# Fitting a nanobody to a phage baseplate plug protein

The surface covered by this nanobody had three main parts: a largely hydrophobic patch of beta strands, a neighboring helix bearing acidic side chains, and a rim of mostly polar loops. It belonged to a phage baseplate plug family protein from Succinivibrio sp.

Target sequence: MVELSLINTPNQEFNAILNDQNCTIQVRFLGDNAYFSLWVDDDPIVQNVIMLPKEKILLYQSNFSGNFFIVDSTSPADNQSKPNYEELETRFKLYYLTDEEMQEIETD

Starting nanobody: QVQLVESGGGLVQAGGSLRLSCAASGITSTILTMGWYRQAPGKERELVAGINTRVGIAYYADSVKGRFTISRDNAKNTVYLQMNSLKPEDTAVYYCAAEDIGSNRYAYWGQGTQVTVSS

This is the structural model for those sequences.
Amino acid sequence: MVELSLINTPNQEFNAILNDQNCTIQVRFLGDNAYFSLWVDDDPIVQNVIMLPKEKILLYQSNFSGNFFIVDSTSPADNQSKPNYEELETRFKLYYLTDEEMQEIETD
Amino acid sequence: QVQLVESGGGLVQAGGSLRLSCAASGITSTILTMGWYRQAPGKERELVAGINTRVGIAYYADSVKGRFTISRDNAKNTVYLQMNSLKPEDTAVYYCAAEDIGSNRYAYWGQGTQVTVSS
């Protein structure tokens, strides 16, 4: 499982190599919500998916291997707060999970 | 398989201290949080303290802030709860718990250890 470092800003875009996939990731706030976008080799996988705590971000089957979660590291599973951009460096952590790791976890 | 074993419970006078230990085995990379919950007779289980195992951030219920401290020994996969200034209201069965990244509830639980605080 890989942590993706975020910075305290309402809009950011960065590159990461995740399981040999050349990813471009965007995290963007619109109003009170964070939105996730992903490209692999400039091909869009998802655009503007709402980031809800402890829920997989990629809801539908795609050619992308793995999935993403954002978590509130200061709260238990049953009392998670939505992300805010002032605390992305400290409190709200974005993780990438491989398909194997996705098989290990329980889902709702 | 993830197994959690609590120890350190017992009987103590009010104002005293206890240290609970939770030894974990079979921890996977997807386990993010270990913590302590308690259940008093006739009450629902409640959060006491938790610690994020990757970033080390601890969190506490308001009723125990300043009295209880959660800590972790990375080398032993062990989580501790130092309980100071104990009150009769702290009497409960204390459970170690672990949660994975994708669960809205704790996935793994210990069998519990009794803590009794006499006045």
């Amino acid at each position: 499982m890989v942590e993706l470092s975020l910075i305290n800003t309402p809009n950011q875009e960065f590159n990461a190599i995740l399981n040999d996939q050349n990813c471009t990731i965007q995290v963007r706030f619109l109003g009170d919500n964070a939105y996730f976008s992903l490209w692999v080799d400039d091909d869009p996988i998802v655009q503007n998916v709402i980031m809800l705590p402890k829920e997989k971000i990629l809801l539908y089957q795609s050619n992308f291997s793995g999935n993403f979660f954002i978590v509130d590291s200061t709260s238990p599973a049953d009392n998670q707060s939505k992300p805010n951009y002032e605390e992305l460096e400290t409190r709200f952590k974005l993780y990438y999970l491989t398909d194997e790791e996705m098989q290990e976890i329980e889902t709702d | 398989q993830v197994q959690l074993v609590e120890s350190g419970g017992g009987l103590v006078q009010a104002g005293g201290s206890l240290r609970l230990s939770c030894a974990a085995s079979g921890i996977t990379s997807t386990i993010l949080t270990m913590g302590w919950y308690r259940q008093a007779p006739g009450k629902e289980r409640e959060l006491v303290a938790g610690i994020n195992t990757r970033v080390g951030i601890a969190y506490y219920a308001d009723s125990v802030k300043g009295r209880f401290t959660i800590s972790r020994d990375n080398a032993k996969n062990t989580v501790y709860l130092q309980m100071n200034s104990l009150k009769p209201e702290d009497t409960a069965v204390y459970y170690c718990a672990a949660e994975d990244i994708g669960s809205n509830r704790y996935a793994y639980w210990g069998q519990g250890t009794q803590v009794t605080v006499s006045s």

All structures and outcomes here were predicted rather than measured, and real binding may differ. Residues are numbered sequentially along each chain, not by an antibody scheme.

In the starting model, the binder's CDR1 loop met target helix residues E101 and I105, while CDR2 lay along target S73 to P76. From CDR3, I101 reached among target M1, F69, V71, Y95, L97 and I105. This design served as the first lead.

## 1. Four swaps in CDR3

The predicted effect of D100->V, I101->V, N104->R and A107->Y on binding was strongly unfavorable. The candidate could not be placed reliably, so its contacts were unknown. Shortening binder I101 may have underfilled the hydrophobic patch, but any of the four swaps could have contributed.

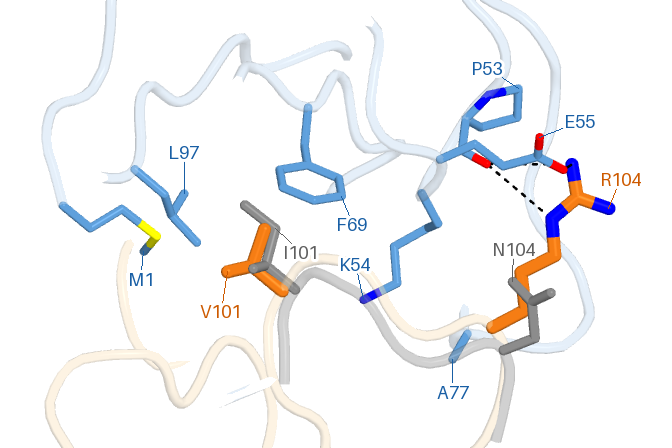
Binder swaps I101->V and N104->R near target K54, E55, F69 and L97, with old side chains gray, new ones orange and target residues blue. The close-ups each come from a single predicted structure, whose polar contacts are dashed; the description keeps to bonds found in a majority of the models.

## 2. Positions 52 and 57

Modeling suggested that, with N52->D and I57->H, the binder gained affinity. Binder D52 rested against target S73, as asparagine had. H57 kept isoleucine's contact with target T74 and added a hydrogen bond to S73, although binder E99 lost its bond to the backbone of target A77. More polar side chains plausibly suited this hydroxyl-rich loop. The pair became the current lead.

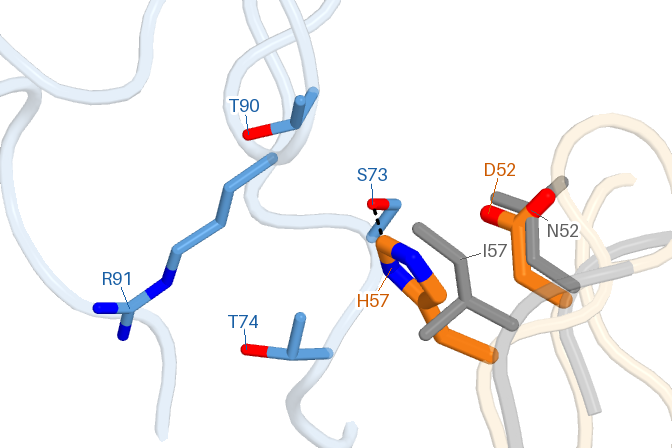
Binder swaps I57->H and N52->D beside target S73, T74, T90 and R91.

## 3. Positions 54 and 57

The modeled complex suggested that R54->F and H57->I greatly loosened binding. Phenylalanine met target M1, E3 and Y95, where arginine had made only glancing contact. However, isoleucine gave up the hydrogen bond to target S73, and binder D52 and V55 also slipped off that serine. The weakened hold on this loop may have outweighed the new packing.

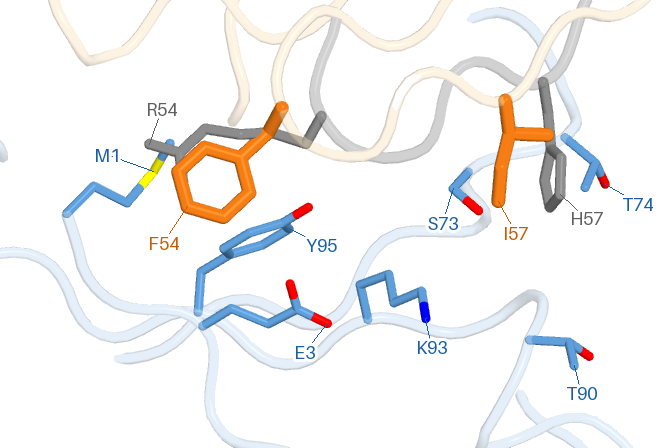
Binder swaps H57->I and R54->F with target M1, E3, S73, T74 and Y95.

## 4. Four swaps across CDR2 and CDR3

With R54->K, Y59->F, D100->N and N104->R in place, the binder was predicted to bind more tightly. The new lysine settled against target M1 and Y95, while F59 and N100 preserved their predecessors' contacts. Binder N104 had only grazed the surface, but arginine formed a salt bridge with target E55 and a hydrogen bond to the backbone of P53. That charge pairing may have helped, though it was not tested alone. All four swaps entered the current lead.

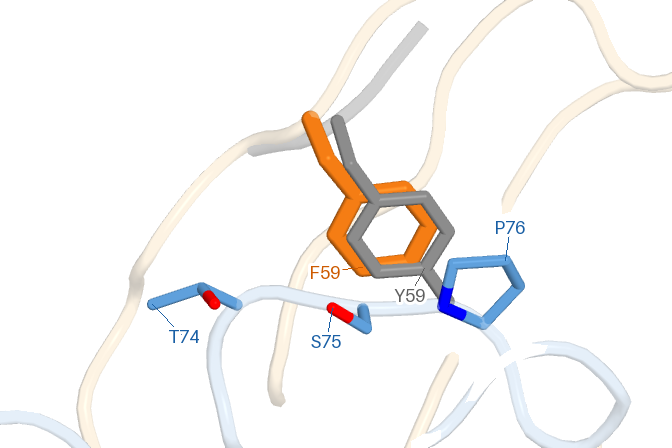
Binder swap Y59->F against target T74, S75 and P76.

## 5. Positions 59, 99, 101 and 102

In the prediction, F59->L, E99->S, I101->L and G102->L appeared to compromise binding severely. No dependable pose emerged to explain why. Reshaping binder I101 while replacing the flexible glycine beside it could have disturbed the fit of CDR3.

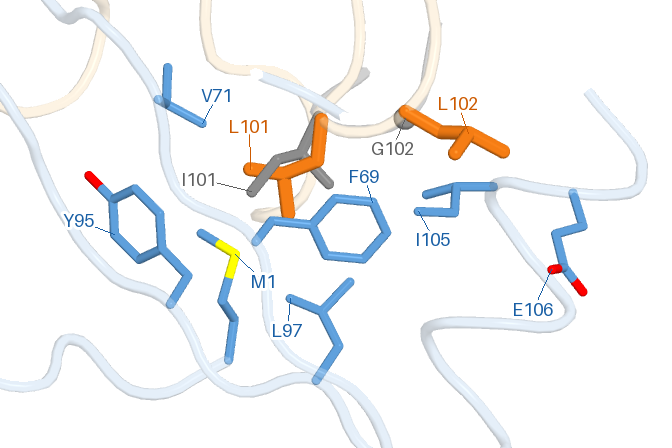
Binder swaps I101->L and G102->L near target F69, V71, Y95, L97 and I105.

## 6. Positions 54 and 59

The computed effect of K54->R and F59->Y on binding was roughly nil, and the current lead stayed. Arginine still touched target M1 and Y95, and either ring covered target T74 to P76. Since these swaps undid half of candidate 4, its gain probably came from the CDR3 half.

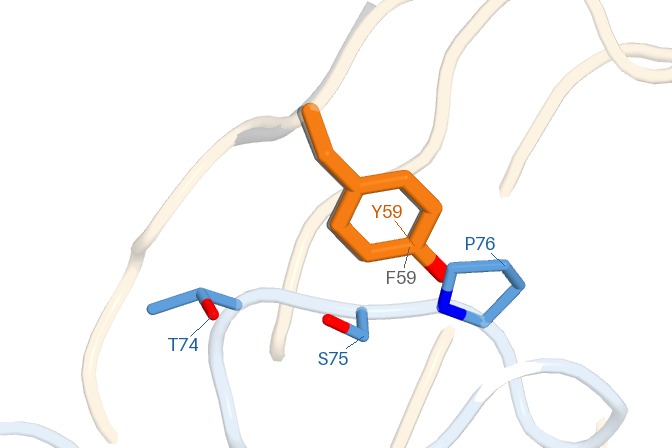
Binder swap F59->Y alongside target T74, S75 and P76.

## 7. Two aromatic swaps

Modeling suggested that, after F59->Y and Y108->F, the binder retained about the same affinity. Position 59 kept its contacts, and F108 still leaned on target D108 without tyrosine's hydrogen bond. Neither hydroxyl seemed decisive, and neither swap was kept.

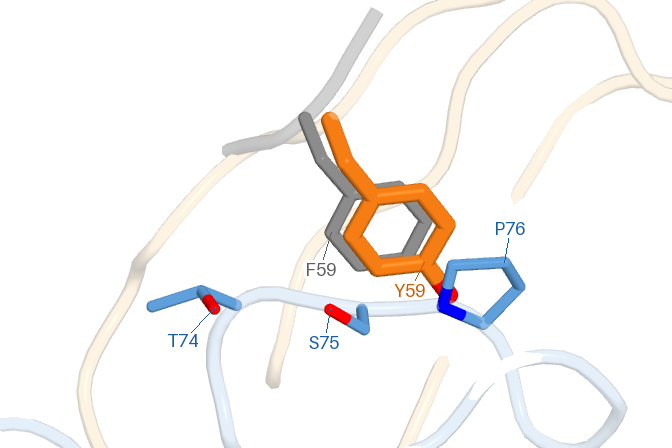
Binder swap F59->Y next to target T74, S75 and P76.

## 8. Four swaps across CDR1 and CDR3

The model indicated that S29->R, T30->V, S103->Y and R104->Q loosened binding relative to the current lead. Binder R29 traded hydrogen bonds to target M1 and E101 for a salt bridge with E101, while V30 and Y103 kept their partners. Q104 touched target D78 but lost the links to P53 and E55. The new salt bridge apparently did not repay these losses.

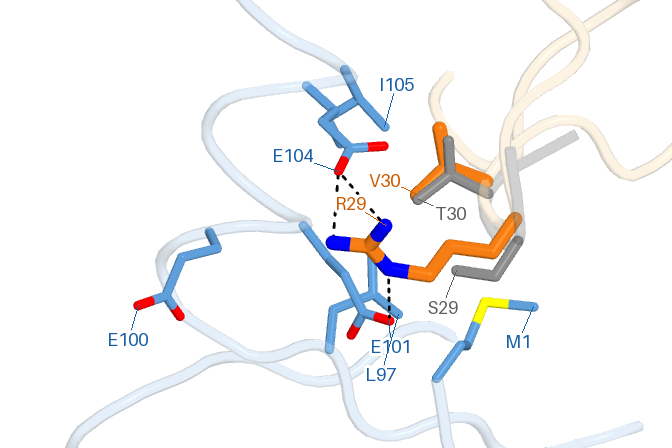
Binder swaps T30->V and S29->R near target M1, E101, E104 and I105.

## 9. Positions 28 and 107

Carrying T28->H and A107->T, the binder was expected to bind much as before. Histidine, like threonine, merely brushed target E104, and binder T107 only just reached target D108. Such peripheral positions probably had little leverage, and the current lead stood.

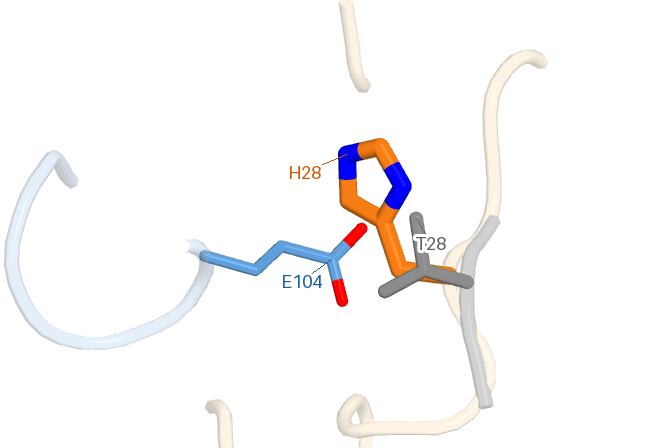
Binder swap T28->H beside target E104.

## 10. Positions 101 and 102

In the model, I101->L and G102->N appeared to weaken binding. Leucine held on to target F69, L97 and I105 but lost M1, V71 and Y95. The backbone hydrogen bonds from binder positions 101 and 103 to target K54 also vanished, although N102 bonded to the backbone of target I105. Leucine matches isoleucine in size but branches differently, so shape may have mattered, as may the loss of glycine.

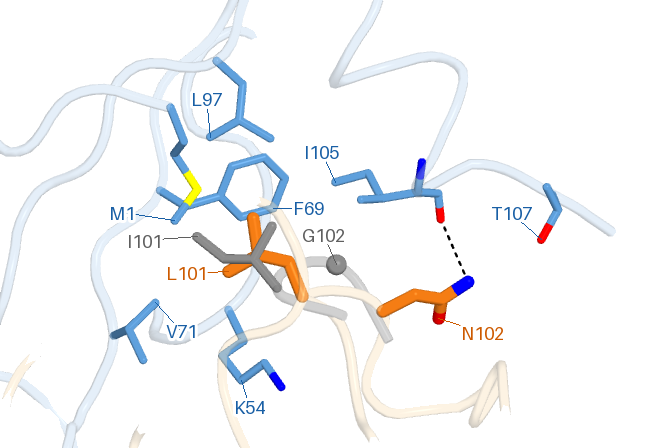
Binder swaps I101->L and G102->N among target K54, F69, V71, L97 and I105.

## 11. Positions 52 and 59

The predicted effect of D52->R and F59->Y was strongly unfavorable. Arginine added a hydrogen bond to the backbone of target S73, but its neighbors let go: binder K54 lost target Y95, V55 lost target S73 and K93, and Y59 lost target T74. Tyrosine had been tolerated earlier, making the longer, oppositely charged arginine the likelier cause.

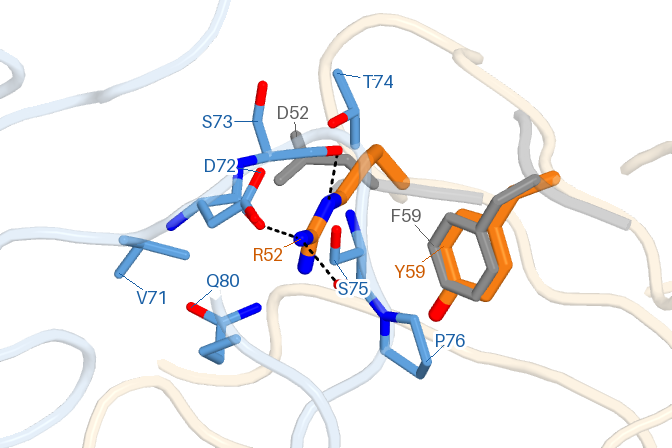
Binder swaps D52->R and F59->Y along target V71 to P76 and Q80.

## 12. Positions 55 and 104

Modeling suggested that V55->A and R104->K left affinity about unchanged. Alanine largely withdrew from target S73 and K93. Lysine dropped the bond to target P53 but preserved the salt bridge with E55, hinting that positive charge was the useful feature. The swaps were not carried forward.

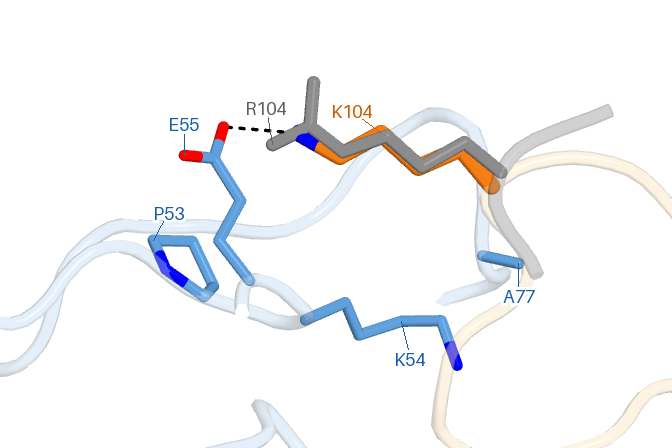
Binder swap R104->K near target P53, K54, E55 and A77.

## 13. Positions 52, 57, 59 and 102

The modeled complex suggested that D52->N, H57->I, F59->Y and G102->L loosened binding sharply. Undoing candidate 2 removed the hydrogen bond to target S73 and most packing around it, while Y59 stayed in place. Binder L102 gained contact with target F69 and I105, but I101 lost its backbone bond to target K54. Either disruption could have been costly.

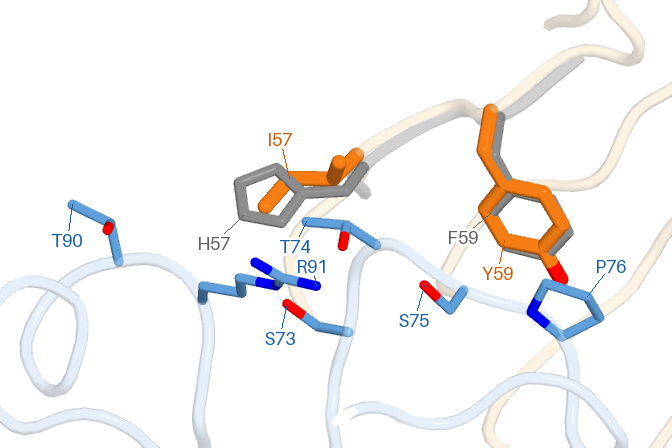
Binder swaps F59->Y and H57->I with target S73 to P76, T90 and R91.

## 14. Swaps in all three loops

Once S29->V, D52->Y, F59->L and Y106->L were introduced, the binder was predicted to bind more loosely. Y52 made hydrogen bonds to target Q80 and the backbones of D72 and S75, L59 kept its contacts, and position 106 stayed off the interface. However, V29 lost serine's hydrogen bonds, binder L32 and K54 left target Y95, and binder L47 left target P76. The added bonds seemingly could not offset these scattered losses.

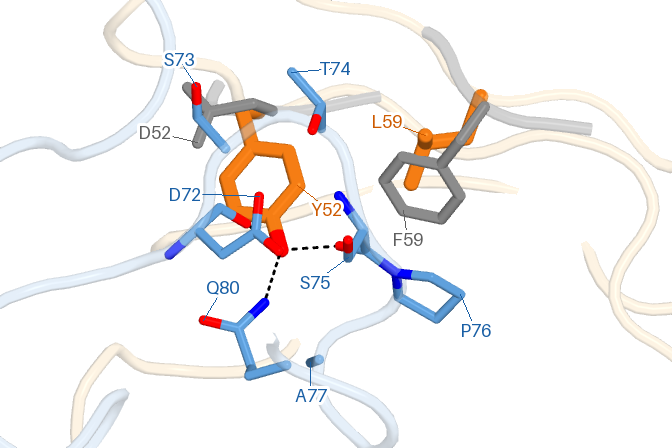
Binder swaps D52->Y and F59->L beside target D72 to A77 and Q80.

## 15. Positions 30 and 59

By prediction, T30->Y and F59->Q compromised binding badly, and the candidate had no trustworthy placement. Tyrosine may have been too bulky where binder T30 met target E101 and I105, or glutamine may have been a poor substitute for a ring over target P76.

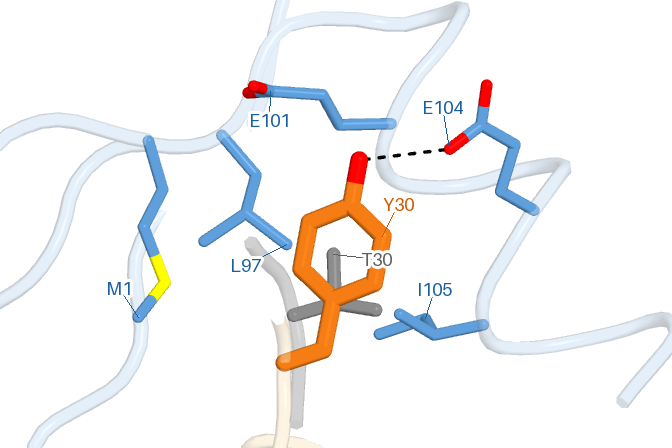
Binder swap T30->Y near target M1, L97, E101, E104 and I105.

## 16. Positions 55 and 99

The computed effect of V55->L and E99->Q on binding was highly unfavorable. Leucine kept target K93 but lost S73, while glutamine touched target A77 as glutamate had. These modest contact changes did not explain so large a drop.

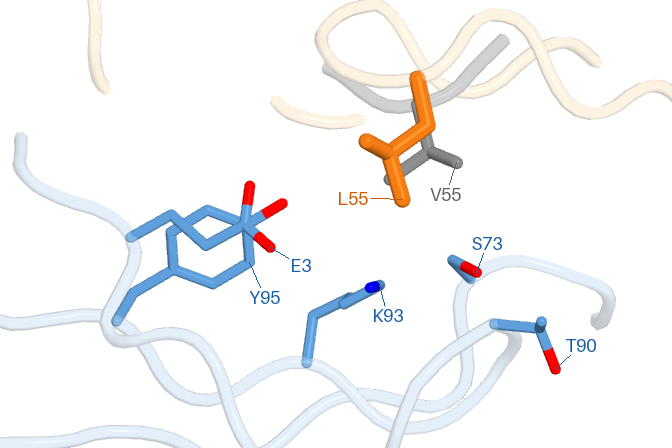
Binder swap V55->L among target E3, S73, T90, K93 and Y95.

## 17. Positions 59 and 99

Modeling suggested that, with F59->Y and E99->A, the binder gained affinity. Tyrosine covered the same loop as before. Alanine pulled back from target A77, and binder Y106 now packed there and hydrogen-bonded to its backbone. Target M1 also switched partners, from binder I101 to L32. Given candidates 6 and 7, E99->A was the likelier contributor, perhaps by making room for Y106, although it was never tried alone. Both swaps were kept.

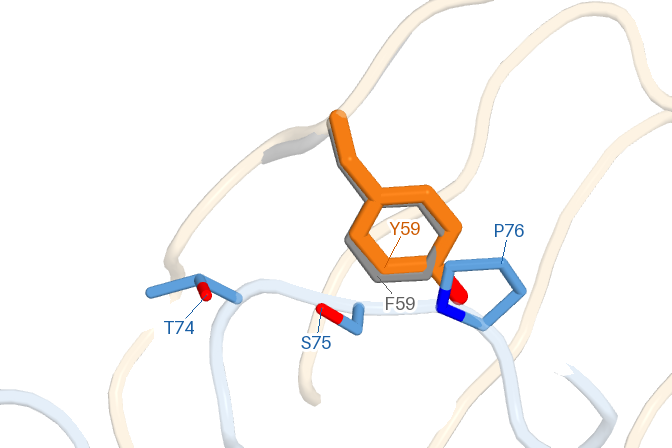
Binder swap F59->Y over target T74, S75 and P76.

## What this target wants

Candidate 17 was the best design overall, with far better predicted binding than the start. It carried N52->D, R54->K, I57->H, E99->A, D100->N and N104->R, with position 59 back at tyrosine.

Final nanobody: QVQLVESGGGLVQAGGSLRLSCAASGITSTILTMGWYRQAPGKERELVAGIDTKVGHAYYADSVKGRFTISRDNAKNTVYLQMNSLKPEDTAVYYCAAANIGSRRYAYWGQGTQVTVSS

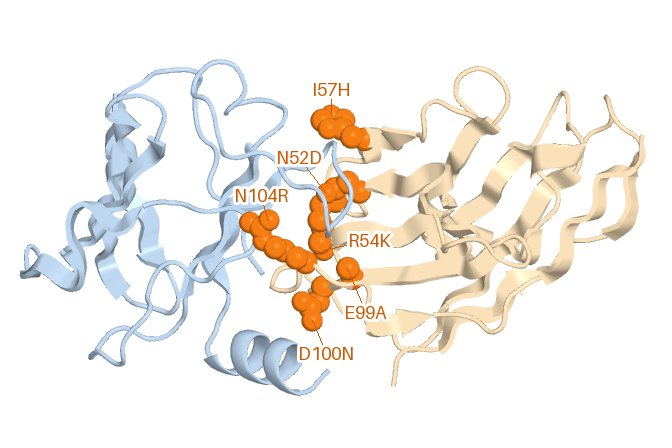
The final complex, with the target pale blue, the binder pale orange and side chains that differ from the start as orange spheres.

The predictions favored a hydrophobic center, with binder I101 and L32 on the patch around target V71 and Y95, and glycine retained at binder position 102. Along target S73 to P76, they favored binder D52 with H57, plus either aromatic ring at 59. Small, polar S29 and T30 remained the preferred binder residues by the helix.

In CDR3, the favored combination included alanine at 99 and a positive side chain at 104. The salt bridge to target E55 was not constant, however: in the final model, binder R104 instead engaged target P53, K54 and D78.

The predictions argued against bulky residues at binder positions 30 and 52, a return to isoleucine at 57, and reshaping 101 and 102, although each warning came from combined swaps. Throughout, a new contact tended not to pay when it came with lost contacts to target K54, S73 or Y95.